The target was an HK97 gp10 family phage protein from Alphaproteobacteria.

Target sequence: MAMGFTDAVAKFARDAEQAETDVLHHALRGLDQAIVDKTPVVTGNLRNSRTVSTLGPPTIDWKVKKFRDPDDAINNAVAGVELGQTTWLGFRAPYAHKIEPERGMLRLAAQRWQQIVADAVRAVRGGR

Starting minibinder sequence: MKKLSKKDRKELKKALKKLIKLSKYTGAGASFEDLLGFLYEIISDEFKDVSKEELEEIIEEVIK

Structure prediction before any mutation:
């Protein structure tokens, strides 16, 4: 005989949690891209100050004058996000508070969240 | 097609309730409707000997 019903339910739970996690990670990368799309790229410093955190809302880093490319750090942070964790996306550069009211870098990206998740679901389902 | 016993149905419902709770507590949040469609696909693929109607009924009971 193959797997019992209890074992089948456990497998389903693991597979479903992994699928939801994959969707979440894809959606968070999509949200970050939506933020990038709205972020002005004069010197690239504001865009480089992007961050993803599970430890609380991002804080402004007043001491850093030039931010390095954050993409690897963001990808690593996203890969570590678990279901049920609150995740914050934002900027570490002080300049962000002057730009956000006009450009809506975070606000407009957040408004697209449902579409971003729908796209993520399709991408993850299509890759199965 | 296999019809689940009351015990087995309850066990599957318990797992589904946990999954749905986790989905609702995901931070900037996955859309529940889009995830629900994906969940139907996964459960149907993994419980092929249970009718689609019974699986849908079980999910509906959980999300009420």
């Amino acid at each position: 005989m193959a797997m019992g019903f209890t074992d089948a339910v456990a497998k389903f739970a693991r597979d479903a949690e992994q699928a939801e996690t994959d969707v979440l990670h894809h959606a968070l990368r999509g949200l970050d891209q939506a933020i990038v799309d709205k972020t002005p790229v004069v010197t690239g410093n504001l865009r480089n100050s992007r961050t993803v955190s599970t430890l609380g809302p991002p804080t402004i880093d007043w001491k850093v004058k030039k931010f390095r490319d954050p993409d690897d750090a963001i990808n690593n942070a996203v890969a570590g996000v678990e279901l049920g964790q609150t995740t914050w996306l934002g900027f570490r550069a002080p300049y962000a508070h002057k730009i956000e009211p006009e450009r809506g870098m975070l606000r407009l990206a957040a408004q697209r969240w449902q579409q971003i998740v729908a796209d993520a679901v399709r991408a993850v389902r299509g890759g199965r | 097609m296999k019809k689940l016993s009351k015990k087995d149905r309850k066990e599957l419902k318990k797992a589904l309730k946990k999954l749905i709770k986790l989905s609702k507590y995901t931070g900037a949040g996955a859309s529940f409707e889009d995830l629900l469609g994906f969940l139907y696909e996964i459960i149907s693929d993994e419980f092929k000997d249970v009718s689609k109607e019974e699986l849908e009924e079980i999910i509906e009971e959980v999300i009420k």

All structures and binding outcomes described here were predicted by computation, and none came from an assay.

For the variant changing binder leucine 4 to glutamine, binding probably deteriorated. Both residues, in the N-terminal loop, rested against target Phe5, and contacts were added elsewhere, including a salt bridge from binder Lys18 to target Glu17. The contacts did not explain the decline, although a polar amide may suit an aromatic ring less well than leucine does.

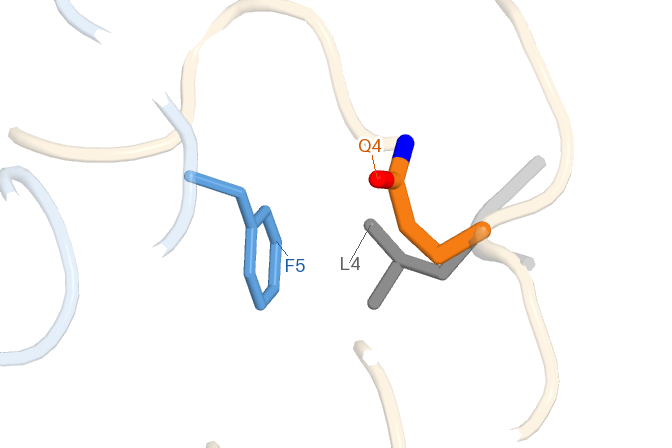
Leucine 4 to glutamine beside target Phe5, with the old side chain gray, the new one orange and target residues blue. Here and below, any dashes link polar atoms that lie close in one sampled model; the text follows the consensus of the predictions, so the two can differ.

In the variant combining glutamate 11 to lysine, serine 23 to alanine, leucine 39 to alanine and phenylalanine 47 to leucine, predicted recognition was far poorer than in the parent sequence, still the starting design. No reliable complex emerged. Binder Glu11 and Ser23 had hydrogen-bonded to target Thr6 and Glu20, respectively, while binder Phe47 had covered target Phe5, Ala8, Val9 and Phe12. No single mutation could be blamed.

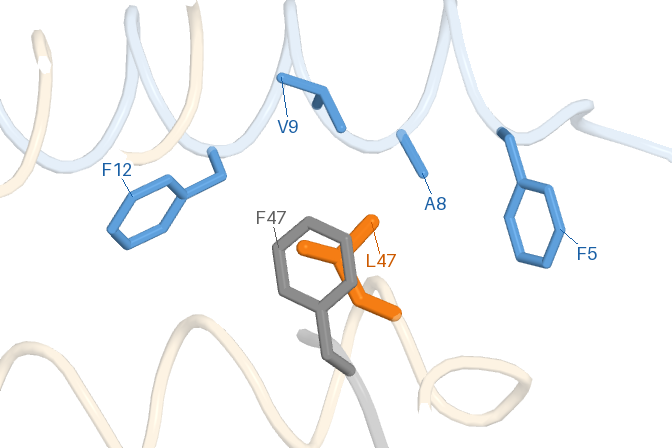
Phenylalanine 47 to leucine, with target Phe5, Ala8, Val9 and Phe12.

On mutation of glutamate 41 to phenylalanine, affinity probably decreased sharply. This second-helix glutamate had formed a salt bridge with target Arg125. An uncharged ring cannot replace that pairing, which may be why the variant could not be placed with confidence.

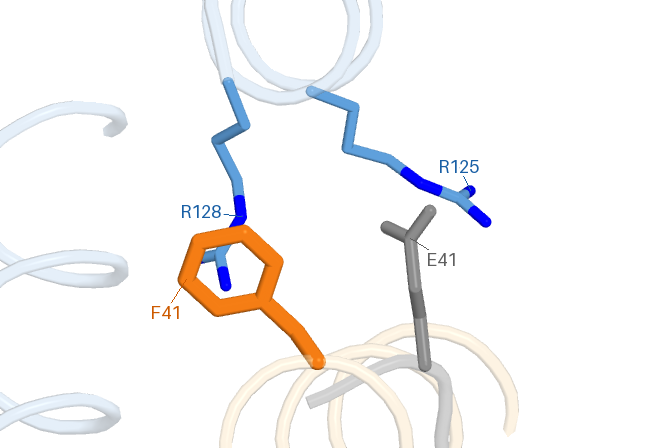
Glutamate 41 to phenylalanine, overlaid on the parent pose, with target Arg125 and Arg128.

The leucine 4 to tyrosine variant was predicted to lose much affinity, and its binding mode was uncertain. Together with the glutamine result, this suggested that the site beside target Phe5 preferred a moderately sized, wholly nonpolar side chain.

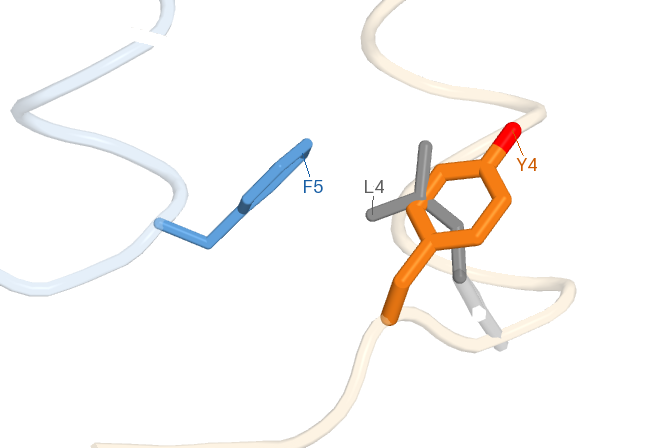
Leucine 4 to tyrosine, overlaid on the parent pose, with target Phe5.

For the variant with lysine 2 to glycine, leucine 12 to aspartate, aspartate 34 to asparagine and phenylalanine 47 to tryptophan, binding probably deteriorated greatly. No dependable pose was found. Binder Leu12 had lain against target Phe12, and Asp34 against target Val121. A charge near Phe12 or a larger ring at binder position 47 could each have disrupted nonpolar packing.

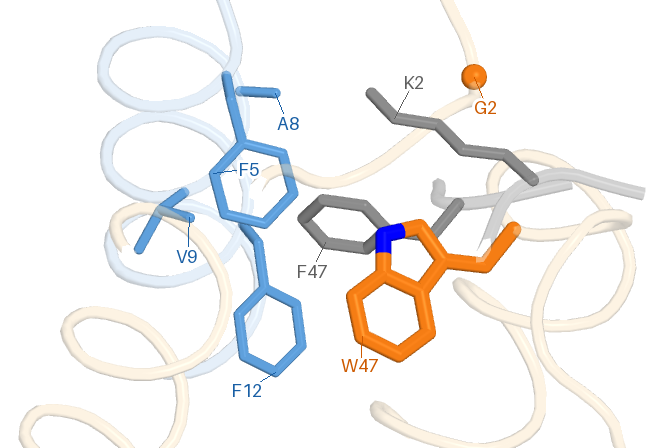
Phenylalanine 47 to tryptophan and lysine 2 to glycine, overlaid on the parent pose, with target Phe5, Ala8, Val9 and Phe12.

With lysine 2 to phenylalanine, glutamate 11 to valine, leucine 16 to glutamine and phenylalanine 38 to tyrosine, computed recognition was much poorer than in the parent sequence, leaving the pose unresolved. Binder Phe38 had nestled among target Ala19, Val23, Val121, Val124, Arg125 and Arg128, where a hydroxyl might be hard to bury. Valine also could not reproduce the side-chain hydrogen bond to target Thr6, so the cause remained open.

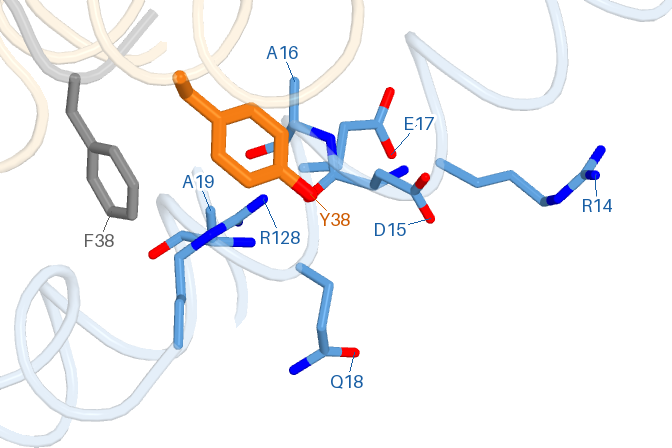
Phenylalanine 38 to tyrosine, overlaid on the parent pose, with target Arg14 through Ala19 and Arg128.

On mutation of lysine 2 to glutamate, leucine 12 to arginine, leucine 16 to glutamine and serine 23 to proline, affinity probably fell steeply. The complex could not be modelled reliably. Both first-helix leucines had contacted target Phe12, so polar replacements were plausible liabilities, as was a helix-breaking proline.

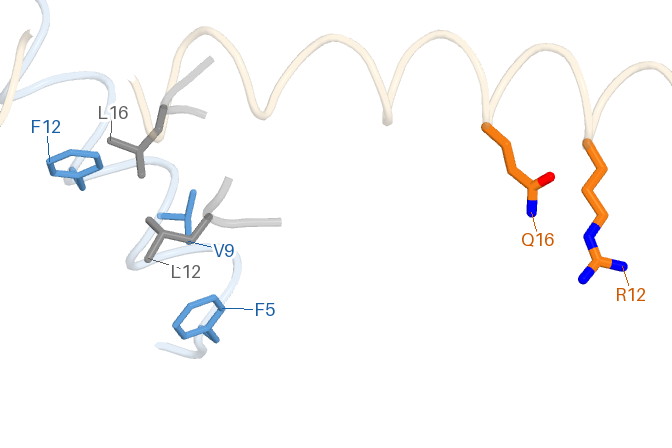
Leucine 12 to arginine and leucine 16 to glutamine, overlaid on the parent pose, with target Phe5, Val9 and Phe12.

The isoleucine 42 to lysine variant was expected to lose considerable affinity and had no well-defined pose. The isoleucine had pressed against target Phe12 from the second helix. Lysine presumably fitted that nonpolar surface poorly and brought positive charge near target Arg128.

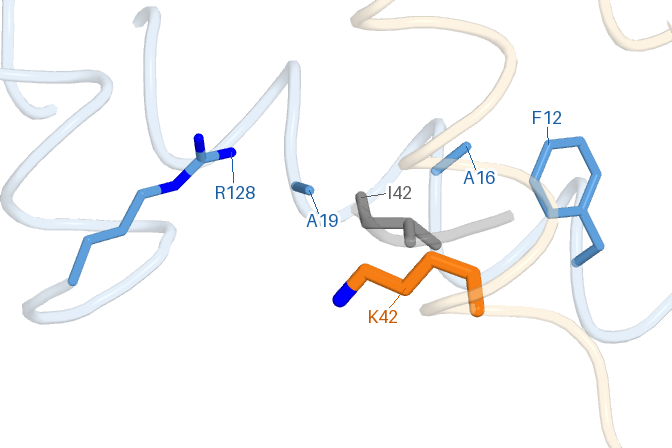
Isoleucine 42 to lysine, with target Phe12, Ala16, Ala19 and Arg128.

For the serine 23 to alanine variant, binding probably improved greatly. Serine had hydrogen-bonded to target Glu20, and alanine retained a bond to that residue through the backbone, so the hydroxyl appeared dispensable. Binder Lys18 also paired with target Glu17, although that bridge had not rescued the glutamine 4 variant. Alanine's stronger helical preference may have steadied the first helix. The same mutation had been present in an unfavorable combination earlier, where its companions evidently masked the benefit. This variant became the parent sequence.

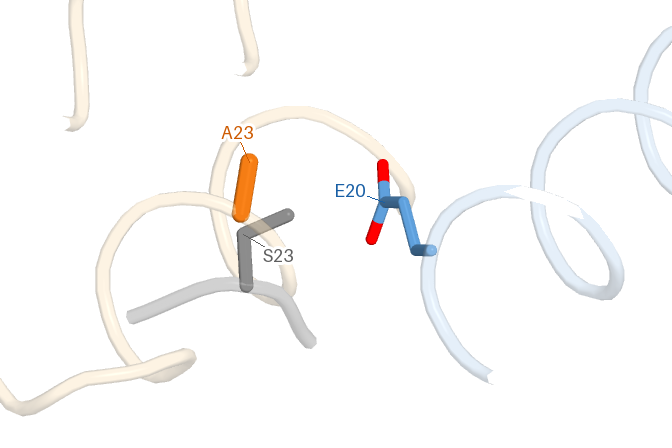
Serine 23 to alanine, with target Glu20.

In the variant carrying glutamate 11 to alanine, leucine 22 to methionine, glutamate 41 to lysine and isoleucine 42 to phenylalanine, predicted recognition was far poorer than in the new parent sequence. No trustworthy pose resulted. Among the possible causes, lysine reversed the charge facing target Arg125, and phenylalanine added bulk where isoleucine had fitted against target Phe12 and Arg128.

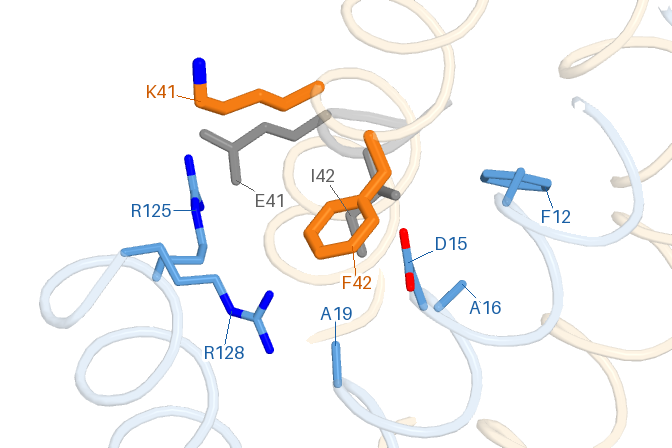
Isoleucine 42 to phenylalanine and glutamate 41 to lysine, with target Phe12, Asp15, Ala16, Ala19, Arg125 and Arg128.

On mutation of aspartate 8 to glutamate, leucine 16 to glutamate, leucine 22 to isoleucine and glutamate 41 to leucine, affinity probably decreased markedly, and the binder's placement was uncertain. The changes at positions 8 and 22, which had touched target Phe5 and Leu83, were conservative. Likelier causes were the new charge beside target Phe12 and the missing partner for target Arg125.

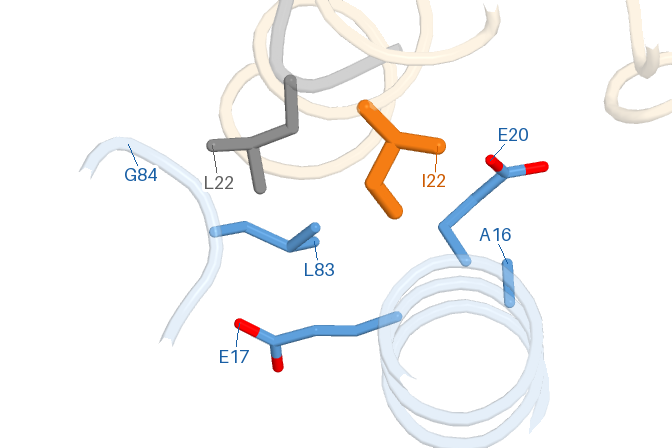
Leucine 22 to isoleucine, with target Ala16, Glu17, Glu20, Leu83 and Gly84.

The leucine 19 to tyrosine variant was predicted to lose affinity substantially. From the first helix, leucine had reached target Phe12, Ala16 and Glu17, whereas tyrosine retained only Ala16. Binder Thr26 also lost target Leu24, and binder Ile42 lost target Arg128, suggesting that the bulky ring had shifted the wider interface.

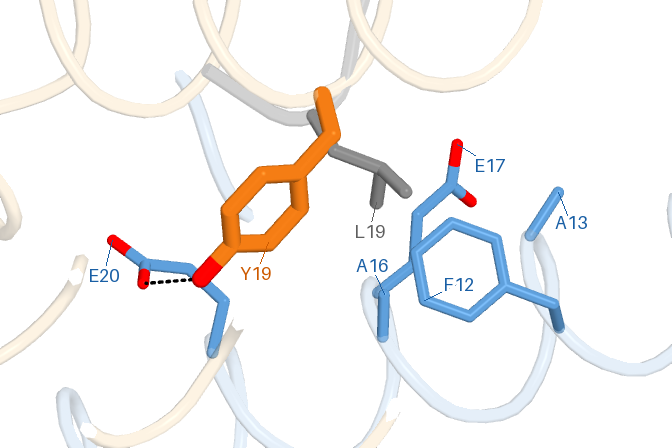
Leucine 19 to tyrosine, with target Phe12, Ala13, Ala16, Glu17 and Glu20.

For the variant with aspartate 8 to glutamate, leucine 19 to valine, alanine 23 to leucine and glutamate 41 to aspartate, binding probably deteriorated. Binder Glu8 still met target Phe5, and Asp41 preserved the bridge to target Arg125 while adding a backbone hydrogen bond to Arg128. However, binder Val19 no longer reached target Glu17, and Leu23 leaned on target Glu20 without a hydrogen bond. Binder Leu12 also left target Phe12. These losses may have outweighed a new bridge between binder Asp34 and target Arg122.

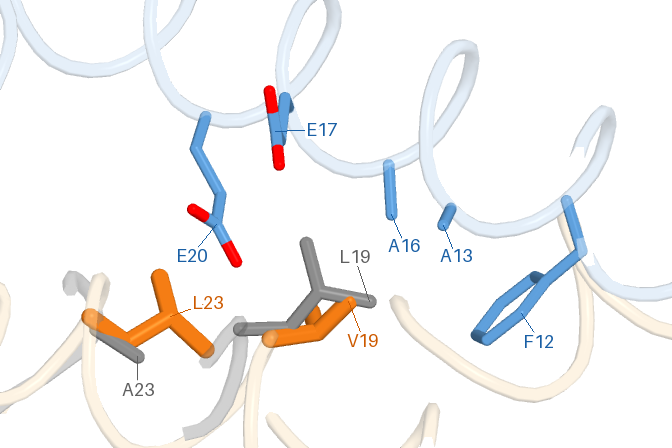
Leucine 19 to valine and alanine 23 to leucine, with target Phe12, Ala13, Ala16, Glu17 and Glu20.

With lysine 18 to isoleucine, leucine 35 to tyrosine, isoleucine 42 to asparagine and glutamate 46 to valine, computed recognition was much poorer than in the parent sequence. No convincing complex formed. The mutations removed the partners of target Glu17 and Lys11 and placed polar groups near target Phe12, Val23 and Val121, any of which could have contributed.

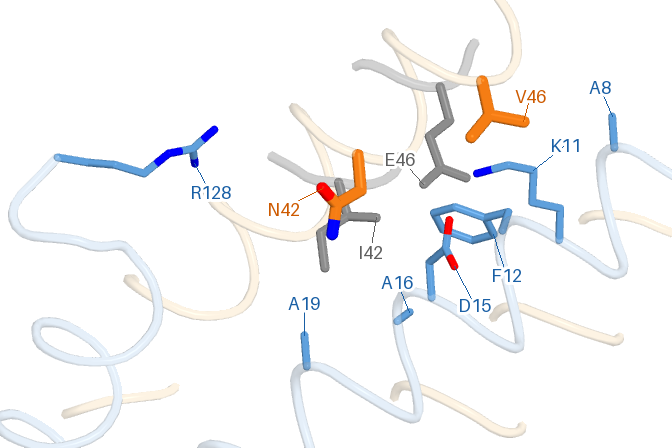
Glutamate 46 to valine and isoleucine 42 to asparagine, with nearby target residues including Lys11, Phe12, Asp15 and Arg128.

On mutation of alanine 15 to proline, leucine 16 to glycine, leucine 35 to tryptophan and phenylalanine 38 to isoleucine, affinity probably dropped sharply. Binder Pro15 reached target Val9, Phe12 and Ala13, and Trp35 extended to target Glu20. Yet binder Gly16 only grazed target Phe12, Ile38 kept only target Val121 and Arg125, and Glu11 lost target Thr6. Thinner packing, or adjacent proline and glycine destabilizing the first helix, could have accounted for the result.

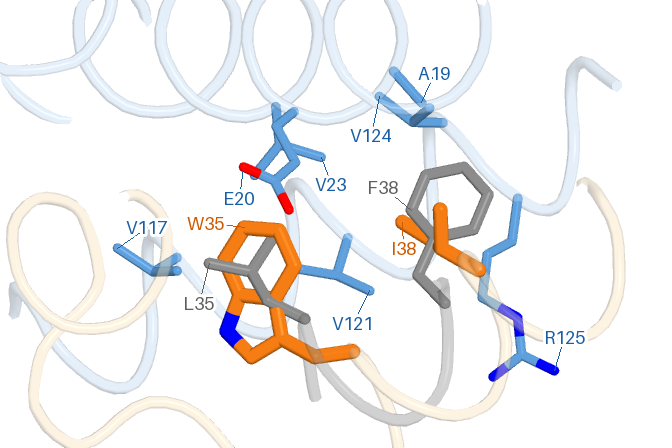
Phenylalanine 38 to isoleucine and leucine 35 to tryptophan, with target Ala19, Glu20, Val23, Val117, Val121, Val124 and Arg125.

The variant combining leucine 12 to isoleucine, leucine 16 to phenylalanine, leucine 35 to tyrosine and glutamate 41 to arginine was expected to lose much affinity, and its pose was indeterminate. The side chains facing target Phe5 and Phe12 stayed hydrophobic but changed shape, while the new arginine may have repelled target Arg125.

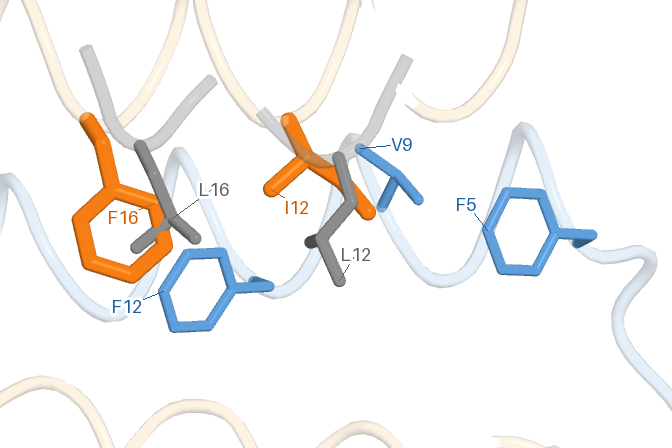
Leucine 12 to isoleucine and leucine 16 to phenylalanine, with target Phe5, Val9 and Phe12.

For the isoleucine 42 to valine variant, binding probably deteriorated severely. Valine kept target Phe12 but exchanged Arg128 for Ala16, and binder Glu46 lost its hydrogen bond to the backbone of target Phe12. A new bridge from binder Asp45 to target Arg128 did not compensate. Position 42 therefore seemed to need isoleucine's shape as well as its hydrophobicity.

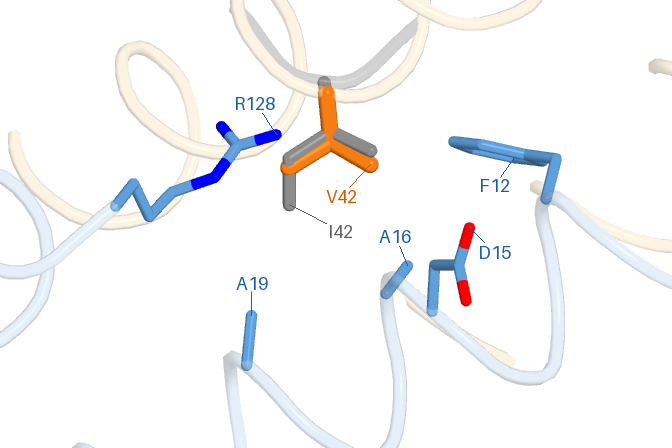
Isoleucine 42 to valine, with target Phe12, Asp15, Ala16, Ala19 and Arg128.

With lysine 2 to arginine, alanine 15 to valine, glycine 27 to alanine and isoleucine 43 to alanine, predicted recognition was improved over the parent sequence. Binder Ala15 had only brushed target Val9, whereas valine fitted against Val9, Phe12 and Ala13. Binder Ala43 retained target Phe12, Ala27 remained marginal to target Val117, and Arg2 made no lasting contact. Fuller packing by valine, without proline's cost to a helix, was a plausible explanation, but no variant isolated it. All four mutations were kept.

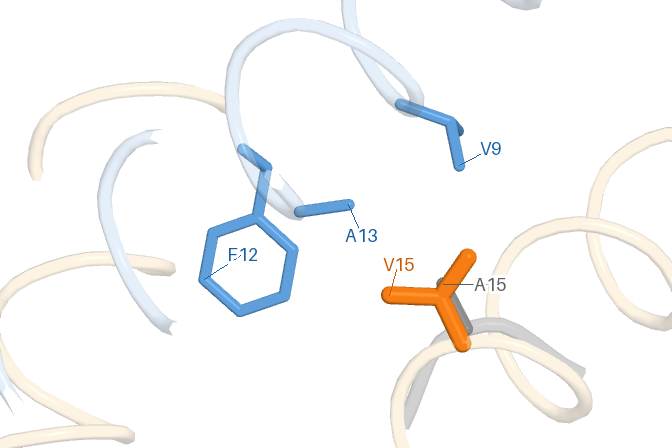
Alanine 15 to valine, with target Val9, Phe12 and Ala13.

This variant, which also carried Ala23, was the best overall, with a confidently modelled interface and far better predicted binding than the starting design.

Final sequence: MRKLSKKDRKELKKVLKKLIKLAKYTAAGASFEDLLGFLYEIASDEFKDVSKEELEEIIEEVIK

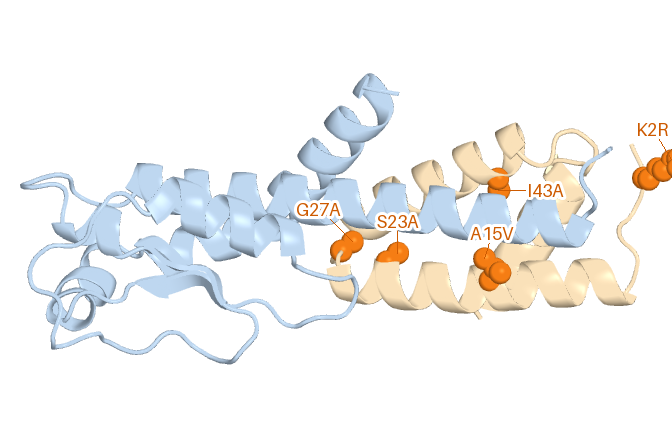
The final complex, with the target pale blue, the binder pale orange and side chains differing from the start as orange spheres.

The predictions favored closely fitted nonpolar side chains along the target surface from Phe5 to Ala16, centered on Phe12 and supplied by binder Leu4, Leu12, Val15, Leu16, Leu19, Ile42 and Phe47. Binder Leu35 and Phe38 covered the region around target Val121. Alanine was preferred at position 23, beside target Glu20, and an acid at position 41, opposite target Arg125. Binder Glu11, Lys18 and Glu46 provided polar links to target Thr6, Glu17 and Lys11, respectively. Single mutations supported the preferences at positions 4, 19, 23, 41 and 42, while the others rested on contacts and combined changes. The predictions argued against polar or charged groups around target Phe5 and Phe12, tyrosine at binder position 4 or 19, shortening Ile42, and removing the negative charge at position 41.